Side-chain swaps in a minibinder against an isochorismatase family protein

The target was an isochorismatase family protein from an Acidobacteriota bacterium. Its binding site, formed mostly by helices and loops, combined aromatic and aliphatic side chains with a few charged ones.

Target sequence: MKHPSILNPRRAALAVIDMQEAFRPMIEGFADYAQRIAVLVQACRTLNVPILVTEQYPKGLGHTVAEIAAHLPEDLTPLEKLTFSACGVQEFDTQLRERHAEQVIVCGIEAHICVSQTVHDLLRLGYQVQLASDAIAARLPQNRDVALQKMTSHGAVMSSVEMAVFELCGAAGTDEFKQIQRLVKELR

Starting 65-residue minibinder: DEAMIAALRKMLKAYLDLRREAEEAEEDDDDDDGEELAEEVREFGQWLAAYLSTFSDDTLERVRQ

Predicted complex (target, then binder):
């Protein structure tokens, strides 16, 4: 029996927050964050972990960047929001509940705004939140650092893309593990 | 730096376009569409004002030029 903080693919979901083209020039290293999120998305698809994607007012701010969107299920429709928190869109919680999610892996931007407020709402709603910290960014690095501290102080579990992917996979020697190994090499 | 200024200008333009759309819908007979757009104007406007406030005065001056 695994510790409750170890990710279980049957209880987990991935939330990708606001990785949109308008923010690309705002975030130093945006391409690296997008690549790590693309790995995380592909791993979740391989392991049948549900994926939710949010977009802040995409009519004005554009859509999820191609690096990530290319790997999303064709039938996935990003959830549009005007709120900071993704939980301001009722469909976000509804989809988590319908997929029986208990653990939510969070990545995206900005750490101290939409990400932080989403994480705090998820914690209030009773979810375990896992922070893919190397896939959470902010324009100003100190805001990312403060946001991660605040979220963990209130019960979010600090993690990383590679840590999350291997926890979800759980064991070596499977066909899924071979696919996961290939994806993780893209992080190097 | 210039890519950031251009992106901020596009965000502002998107807000102004939304405001114009809401004004046009308010003039039409469909009050439900106008109310929905007016709410979008308020919410996106609040988000944009908050986001822009995180930038330096020099940056914002360049956006306005």
């Amino acid at each position: 029996m695994k510790h409750p903080s170890i990710l279980n693919p049957r209880r987990a979901a991935l939330a990708v927050i606001d990785m949109q083209e308008a923010f690309r020039p705002m975030i130093e290293g945006f391409a690296d964050y997008a690549q790590r999120i693309a790995v995380l998305v592909q791993a979740c698809r391989t392991l049948n972990v549900p994926i939710l994607v949010t977009e802040q007012y995409p009519k004005g701010l554009g859509h999820t960047v191609a690096e990530i969107a290319a790997h999303l299920p064709e039938d996935l429709t990003p959830l549009e929001k005007l709120t900071f928190s993704a939980c301001g869109v009722q469909e976000f919680d509804t989809q988590l509940r319908e997929r029986h999610a208990e653990q939510v892996i969070v990545c995206g931007i900005e750490a101290h705004i939409c990400v932080s407020q989403t994480v705090h709402d998820l914690l209030r709603l009773g979810y375990q939140v896992q922070l893919a910290s190397d896939a959470i960014a902010a324009r100003l690095p100190q805001n990312r650092d403060v946001a991660l501290q605040k979220m963990t102080s209130h019960g979010a579990v600090m993690s990383s893309v590679e840590m999350a992917v291997f926890e979800l996979c759980g064991a070596a020697g499977t066909d899924e593990f071979k696919q996961i190994q290939r994806l993780v090499k893209e992080l190097r | 730096d210039e890519a950031m200024i251009a992106a901020l200008r596009k965000m502002l333009k998107a807000y102004l376009d939304l405001r114009r759309e809401a004004e046009e819908a308010e003039e039409d007979d469909d009050d439900d569409d106008g109310e929905e757009l007016a709410e979008e104007v308020r919410e996106f406007g609040q988000w944009l004002a908050a986001y822009l406030s995180t930038f330096s005065d020099d940056t914002l001056e360049r956006v306005r030029q």

All structures and binding outcomes described here were computed rather than measured.

At the start, binder helix 1 laid M4 and L8 against target M26, M11 against target A22, F23 and L61, A14 against target G60, and L18 against target Y57. In binder helix 2, E43 met target L82, F44 met target Y57 and L61, and W47 lay among target F23, Q56, L61 and F84. Binder A50 and Y51 touched target F84 and F23, respectively. Binder T54 hydrogen-bonded to target R139, and F55, in the following loop, rested on target M26 and R139. Each variant was made from, and compared with, the best design so far, called the incumbent. All swaps refer to the binder.

A3E+L18V+D30E+E43L was a predicted gain for binding and became the incumbent. Binder L43 kept the contact with target L82, replacing a charge with a hydrocarbon that plausibly suited this leucine better. The shorter binder V18 only grazed target Y57 and K59, while binder E40 settled against Y57 and F44 reached target G60. Binder position 3 remained marginal to target P25, and loop position 30 had no lasting contact. No single swap could be credited.

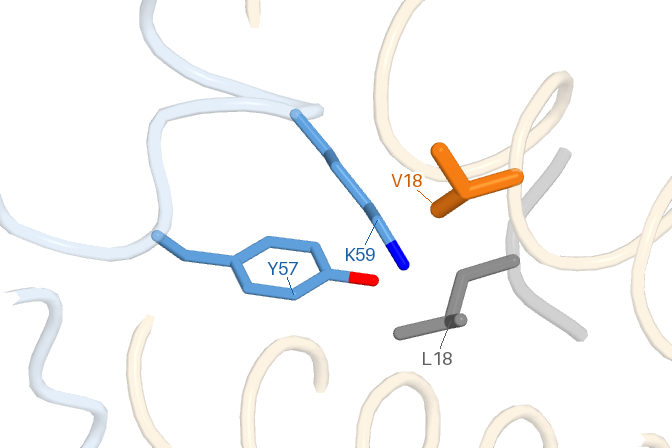
L18V beside target Y57 and K59, with the old side chain gray, the new one orange and target residues blue. Throughout, dashed lines are the polar contacts of just the one model drawn; a bond that most other predictions lack is treated as absent in the text.

With A7K+V18L+L43I included, the binder was expected to underperform the incumbent by a wide margin. Binder K7, in helix 1, still touched target P25, and I43 still touched target L82. Binder L18 regained target Y57, but the contacts of binder E40 with Y57 and F44 with target G60 disappeared. A long, charged lysine may have suited the proline surface poorly, although its effect was not isolated.

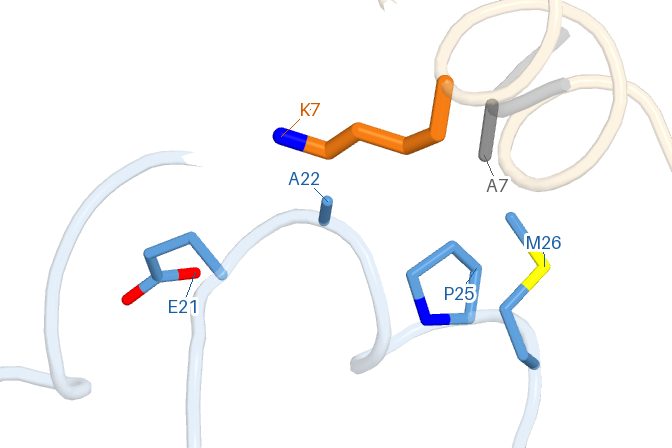
A7K near target E21, A22, P25 and M26.

For the A7T+V41A+T54S variant, the modelled strength of binding grew, and all three swaps were carried forward. Binder T7 extended alanine's contact with target P25 to A22 and M26, suggesting that a small hydroxyl-bearing residue fitted there. Binder S54 preserved the hydrogen bonding to target R139. Binder A41 gave up a glancing contact with target Y57, to which binder E40 now hydrogen-bonded. Binder E3 closed onto target P25, while contacts lapsed between binder M11 and target F23, binder A14 and target G60, and binder E40 and target L82.

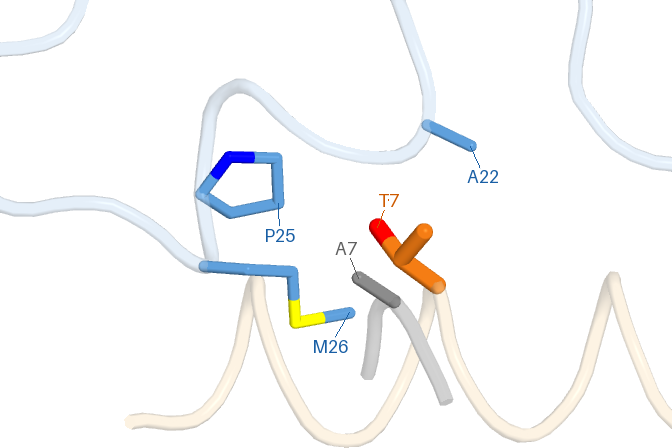
A7T beside target A22, P25 and M26.

Predicted affinity after R20Q+D33L+R64F was essentially unchanged, and the incumbent stayed. These positions, in binder helices 1, 2 and 3 respectively, made no persistent target contact before or after, which probably explained the tolerance for removing their charges.

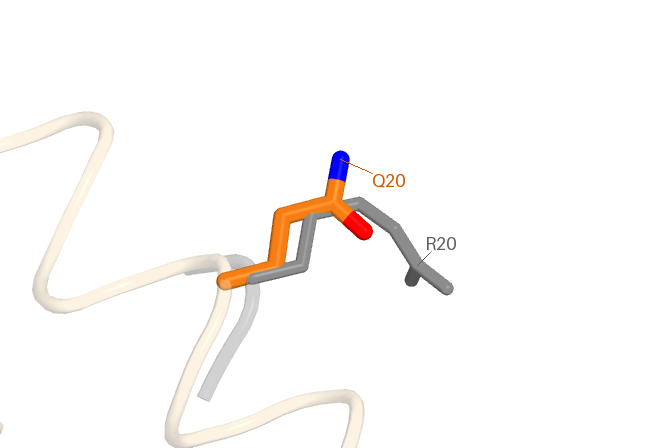
R20Q, with no target residue near enough to be drawn.

Against the incumbent, E3A+V18Q+E40K was computed to bind far more weakly. Binder E40, in helix 2, had held target Y57 through packing and a hydrogen bond, and target K59 through a salt bridge. Binder K40 lost these and lay against target L82, while A3 loosened its contact with target P25. A new hydrogen bond from binder Q18 to target Y57 and a salt bridge from binder E21 to target K59 did not compensate. Reversing a charge near the target lysine was a likely contributor.

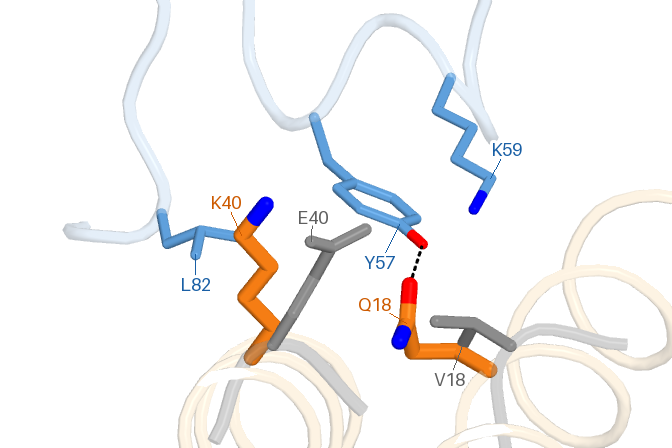
E40K+V18Q with target Y57, K59 and L82.

When edited by A14V+S54G+F55L, the binder was predicted to bind much less strongly. Binder G54 retained the backbone hydrogen bond to target R139 but had no hydroxyl to offer, and L55 kept R139 while losing target M26. Binder V14 pressed against target K59 and G60, binder Y51 gained target M26, and binder M11 lost target A22. Trimming the side chains around R139 may have cost more than the added contacts returned.

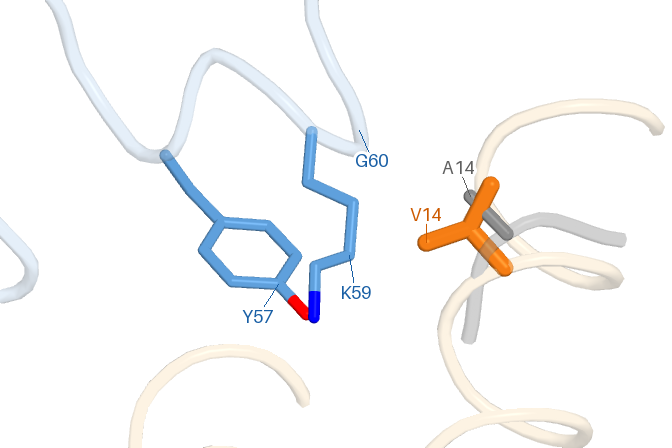
A14V near target Y57, K59 and G60.

M11A+F44V+Y51I was a large predicted loss for binding. No reliable bound arrangement emerged, so the new contacts were unknown. In the incumbent, binder M11 had covered target A22 and L61, F44 target Y57 and L61, and Y51 target F23. Shrinking all three presumably removed too much hydrophobic contact surface.

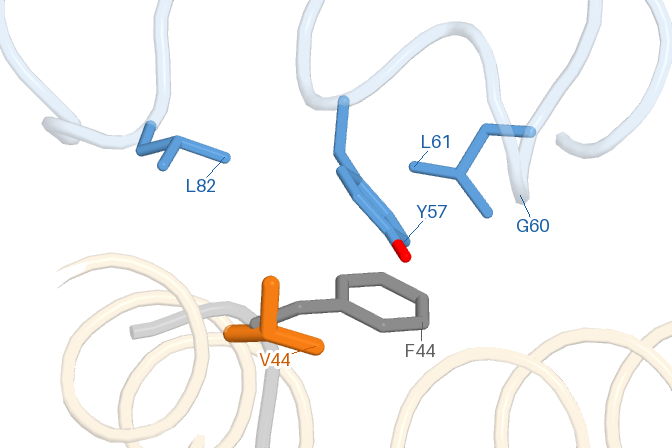
F44V with target Y57, G60, L61 and L82.

As long as it carried K10R+W47Y+Y51I, the binder was expected to underperform the incumbent. Binder Y47 retained target Q56, L61 and F84 but, with its smaller ring system, missed F23. Binder I51 also left F23, instead touching target R139 and forming a backbone hydrogen bond to it. Target M26 exchanged binder M4 for M11, and binder position 10 stayed out of contact. Uncovering target F23 was a plausible cause of the decline.

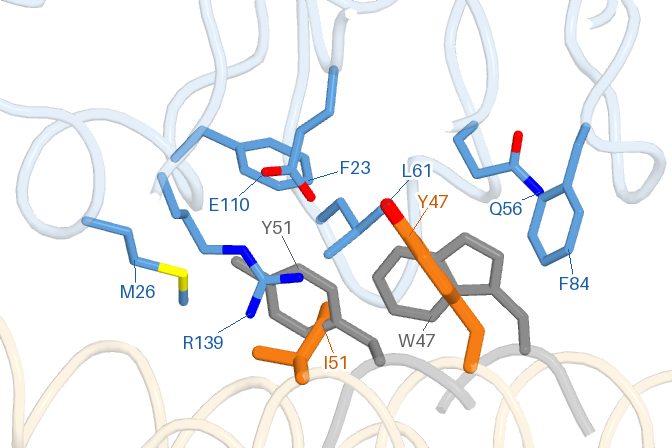
W47Y+Y51I among target F23, Q56, L61, F84 and R139.

For the M4V+T7I+W47M+F55Y variant, computed binding strength shrank sharply, and the binder could not be placed with confidence. The replaced binder residues M4, T7 and F55 had all touched target M26. A flexible methionine was also unlikely to reproduce the broad, flat face that binder W47 presented to target F23, Q56, L61 and F84, but the four effects could not be separated.

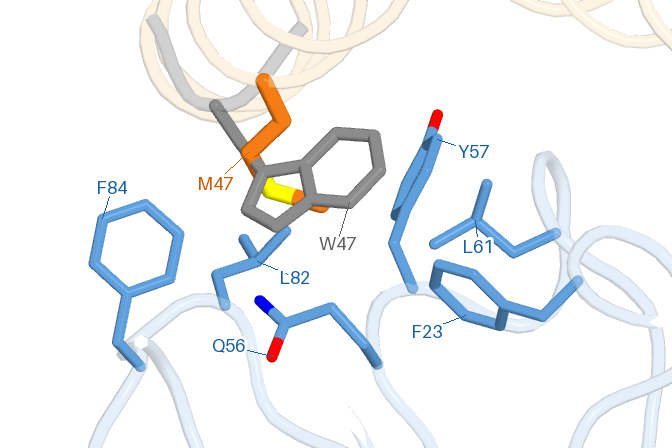
W47M among target F23, Q56, Y57, L61, L82 and F84.

Predicted affinity after A14F+E40D+Y51I was greatly reduced, with no dependable model of the complex. Aspartate kept the charge at binder position 40 but may have been too short to engage target Y57 and K59. Phenylalanine at position 14 may have crowded target G60, and Y51I removed a ring that had rested on target F23.

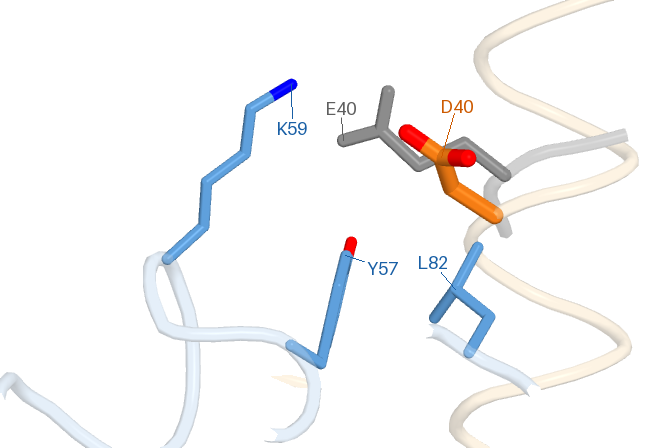
E40D near target Y57, K59 and L82.

Relative to the incumbent, L8Q+E40Q+F44L was far weaker in modelled binding, and its placement was uncertain. The swaps put a polar amide where binder L8 had met target M26, neutralized the partner of target K59, and removed an aromatic ring from target Y57 and L61. Any of these could have contributed.

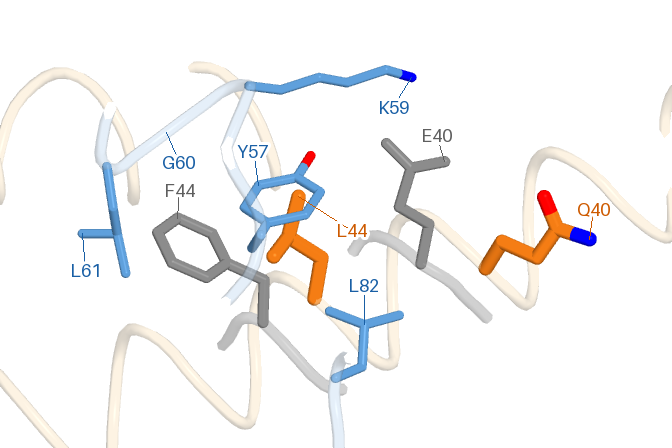
E40Q+F44L, laid onto the earlier design's pose, with target Y57, K59, G60, L61 and L82.

Once edited by D32E+Y51I+S54G, the binder was expected to hold the target much less strongly. Binder I51 left target F23 and only brushed M26, E110 and I113, while binder G54 kept just the backbone hydrogen bond to target R139. Binder M4 and L8 both lost target M26, and position 32 remained off the interface. These losses apparently outweighed new contacts from binder A14, E21 and E40 to target G60, K59 and L82, respectively.

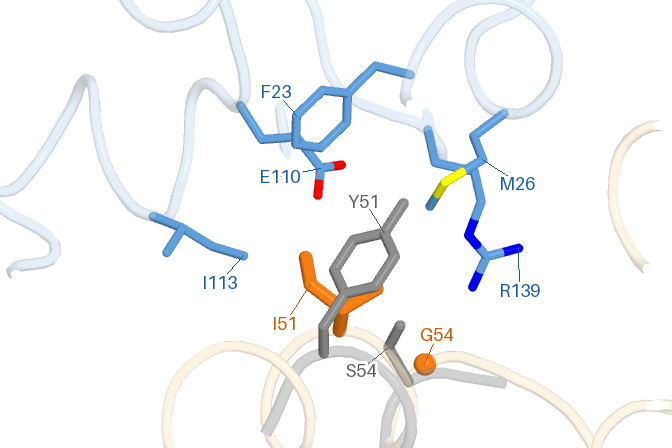
Y51I+S54G with target F23, M26, E110, I113 and R139.

M4E+E40Y+Y51N was a heavy loss for predicted binding and yielded no trustworthy bound structure. It introduced a charge where binder M4 had met the nonpolar target M26, removed the carboxylate paired with target K59, and replaced the ring facing target F23 with a small amide. Each looked chemically unfavorable, but no new contacts were available to confirm this.

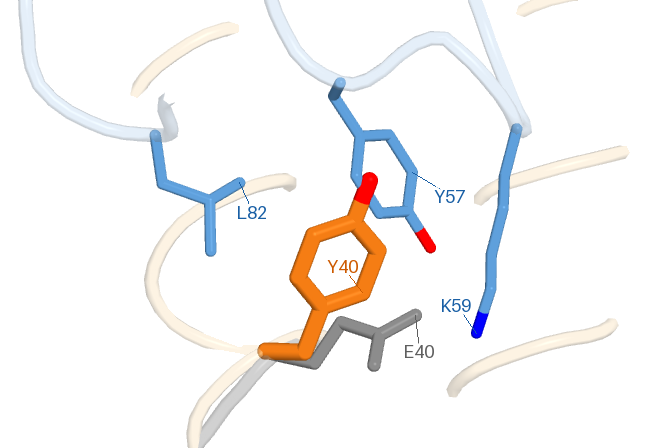
E40Y, laid onto the earlier design's pose, near target Y57, K59 and L82.

With V18F+S54E+F55Y included, the binder was predicted to track the incumbent closely, and the swaps were not kept. Binder E54 traded hydrogen bonds for a salt bridge with target R139 and touched target L140, but approached the like charge of target E110. Binder Y55 hydrogen-bonded to R139 while losing target M26. Binder F18 lay against target Y57 as binder E40 lost its hold on that ring. Elsewhere, binder T7 lost target A22, while binder M11, A14 and E21 gained target F23, G60 and K59, respectively. Gains and losses seemed to cancel.

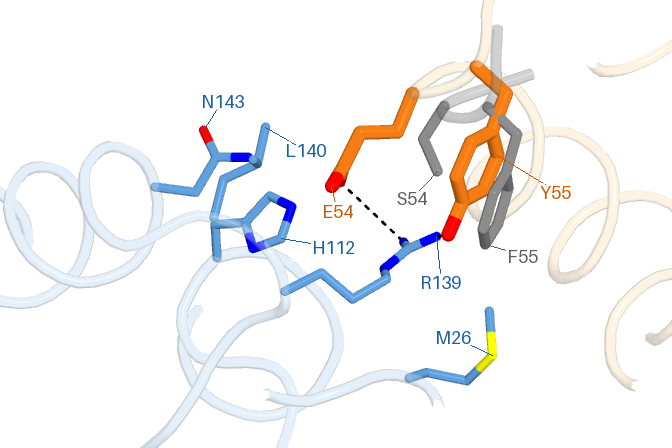
S54E+F55Y beside target M26, H112, R139, L140 and N143.

For the M4E+L8F+E40R variant, modelled binding strength fell steeply, and no convincing complex formed. Binder M4 and L8, both partners of target M26, became charged and bulkier, respectively. Arginine at binder position 40 could have repelled target K59, which glutamate had attracted.

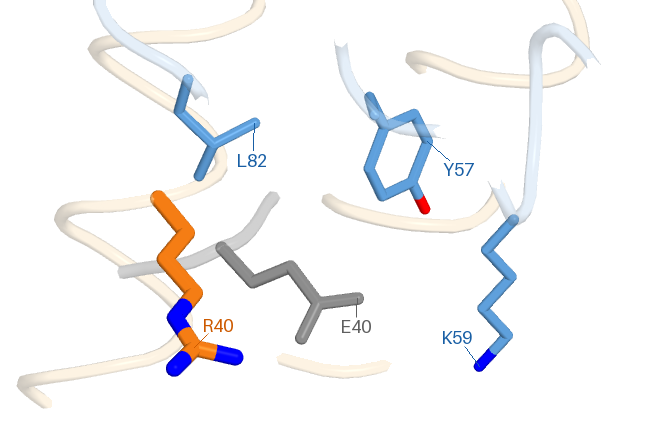
E40R near target Y57, K59 and L82.

Predicted affinity after T7S+D29G+D33L improved, making this variant the incumbent. Binder S7 exchanged threonine's packing against target A22, P25 and M26 for a hydrogen bond to the A22 backbone. Binder M11 regained target F23, binder A14 regained target G60, and binder E21 formed a salt bridge with target K59, although binder E3 slipped off target P25. Neither binder G29, in a loop, nor L33 made a lasting target contact. The smaller serine may have let helix 1 seat better, but indirect effects of the other swaps could not be excluded.

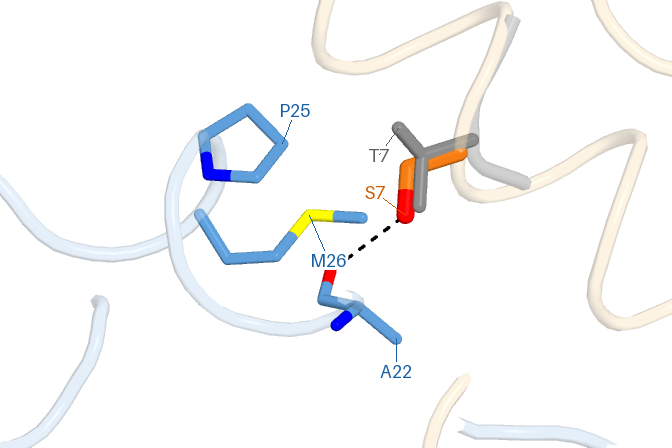
T7S beside target A22, P25 and M26.

This design was the best overall, with a confidently modelled interface and far better predicted binding than the start. It carried A3E+A7S+L18V+D29G+D30E+D33L+V41A+E43L+T54S.

Final sequence: DEEMIASLRKMLKAYLDVRREAEEAEEDGEDDLGEELAEEARLFGQWLAAYLSSFSDDTLERVRQ

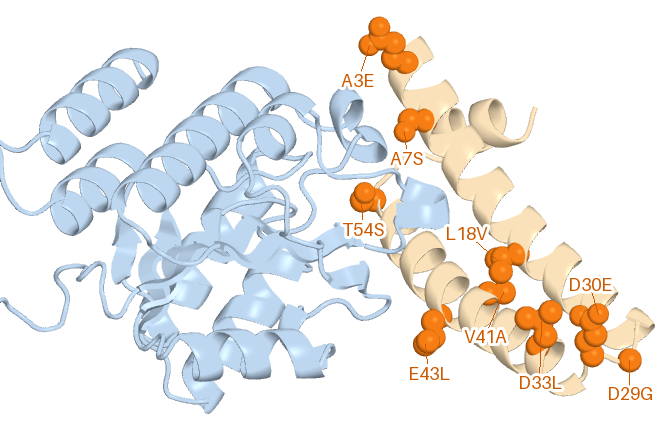
The final complex, with the target pale blue, the binder pale orange and side chains that differ from the start as orange spheres.

Taken together, the predictions favored a binder with large hydrophobic side chains at the heart of the interface. These were M4, L8 and F55 around target M26, M11 against target A22, F23 and L61, and aromatic F44, W47 and Y51 across target Y57, L61, F84 and F23. In the final model, binder Y51 also hydrogen-bonded to target E110. Around this core they favored glutamate at binder position 40 for target Y57 and K59, supported by binder E21, along with small hydroxyl-bearing residues at 7 and 54 for target A22 and R139, alanine at 14 for target G60, and leucine at 43 for target L82. Glutamate at 54 was tolerated alongside F18 and Y55.

The predictions disfavored variants that replaced binder E40, shrank M11 or the interface aromatics, put polar or charged residues at 4 or 8, enlarged position 14, placed lysine or isoleucine at 7, or left glycine at 54. Because swaps always came in groups, these preferences were inferences, best supported where they recurred, as at positions 40 and 51.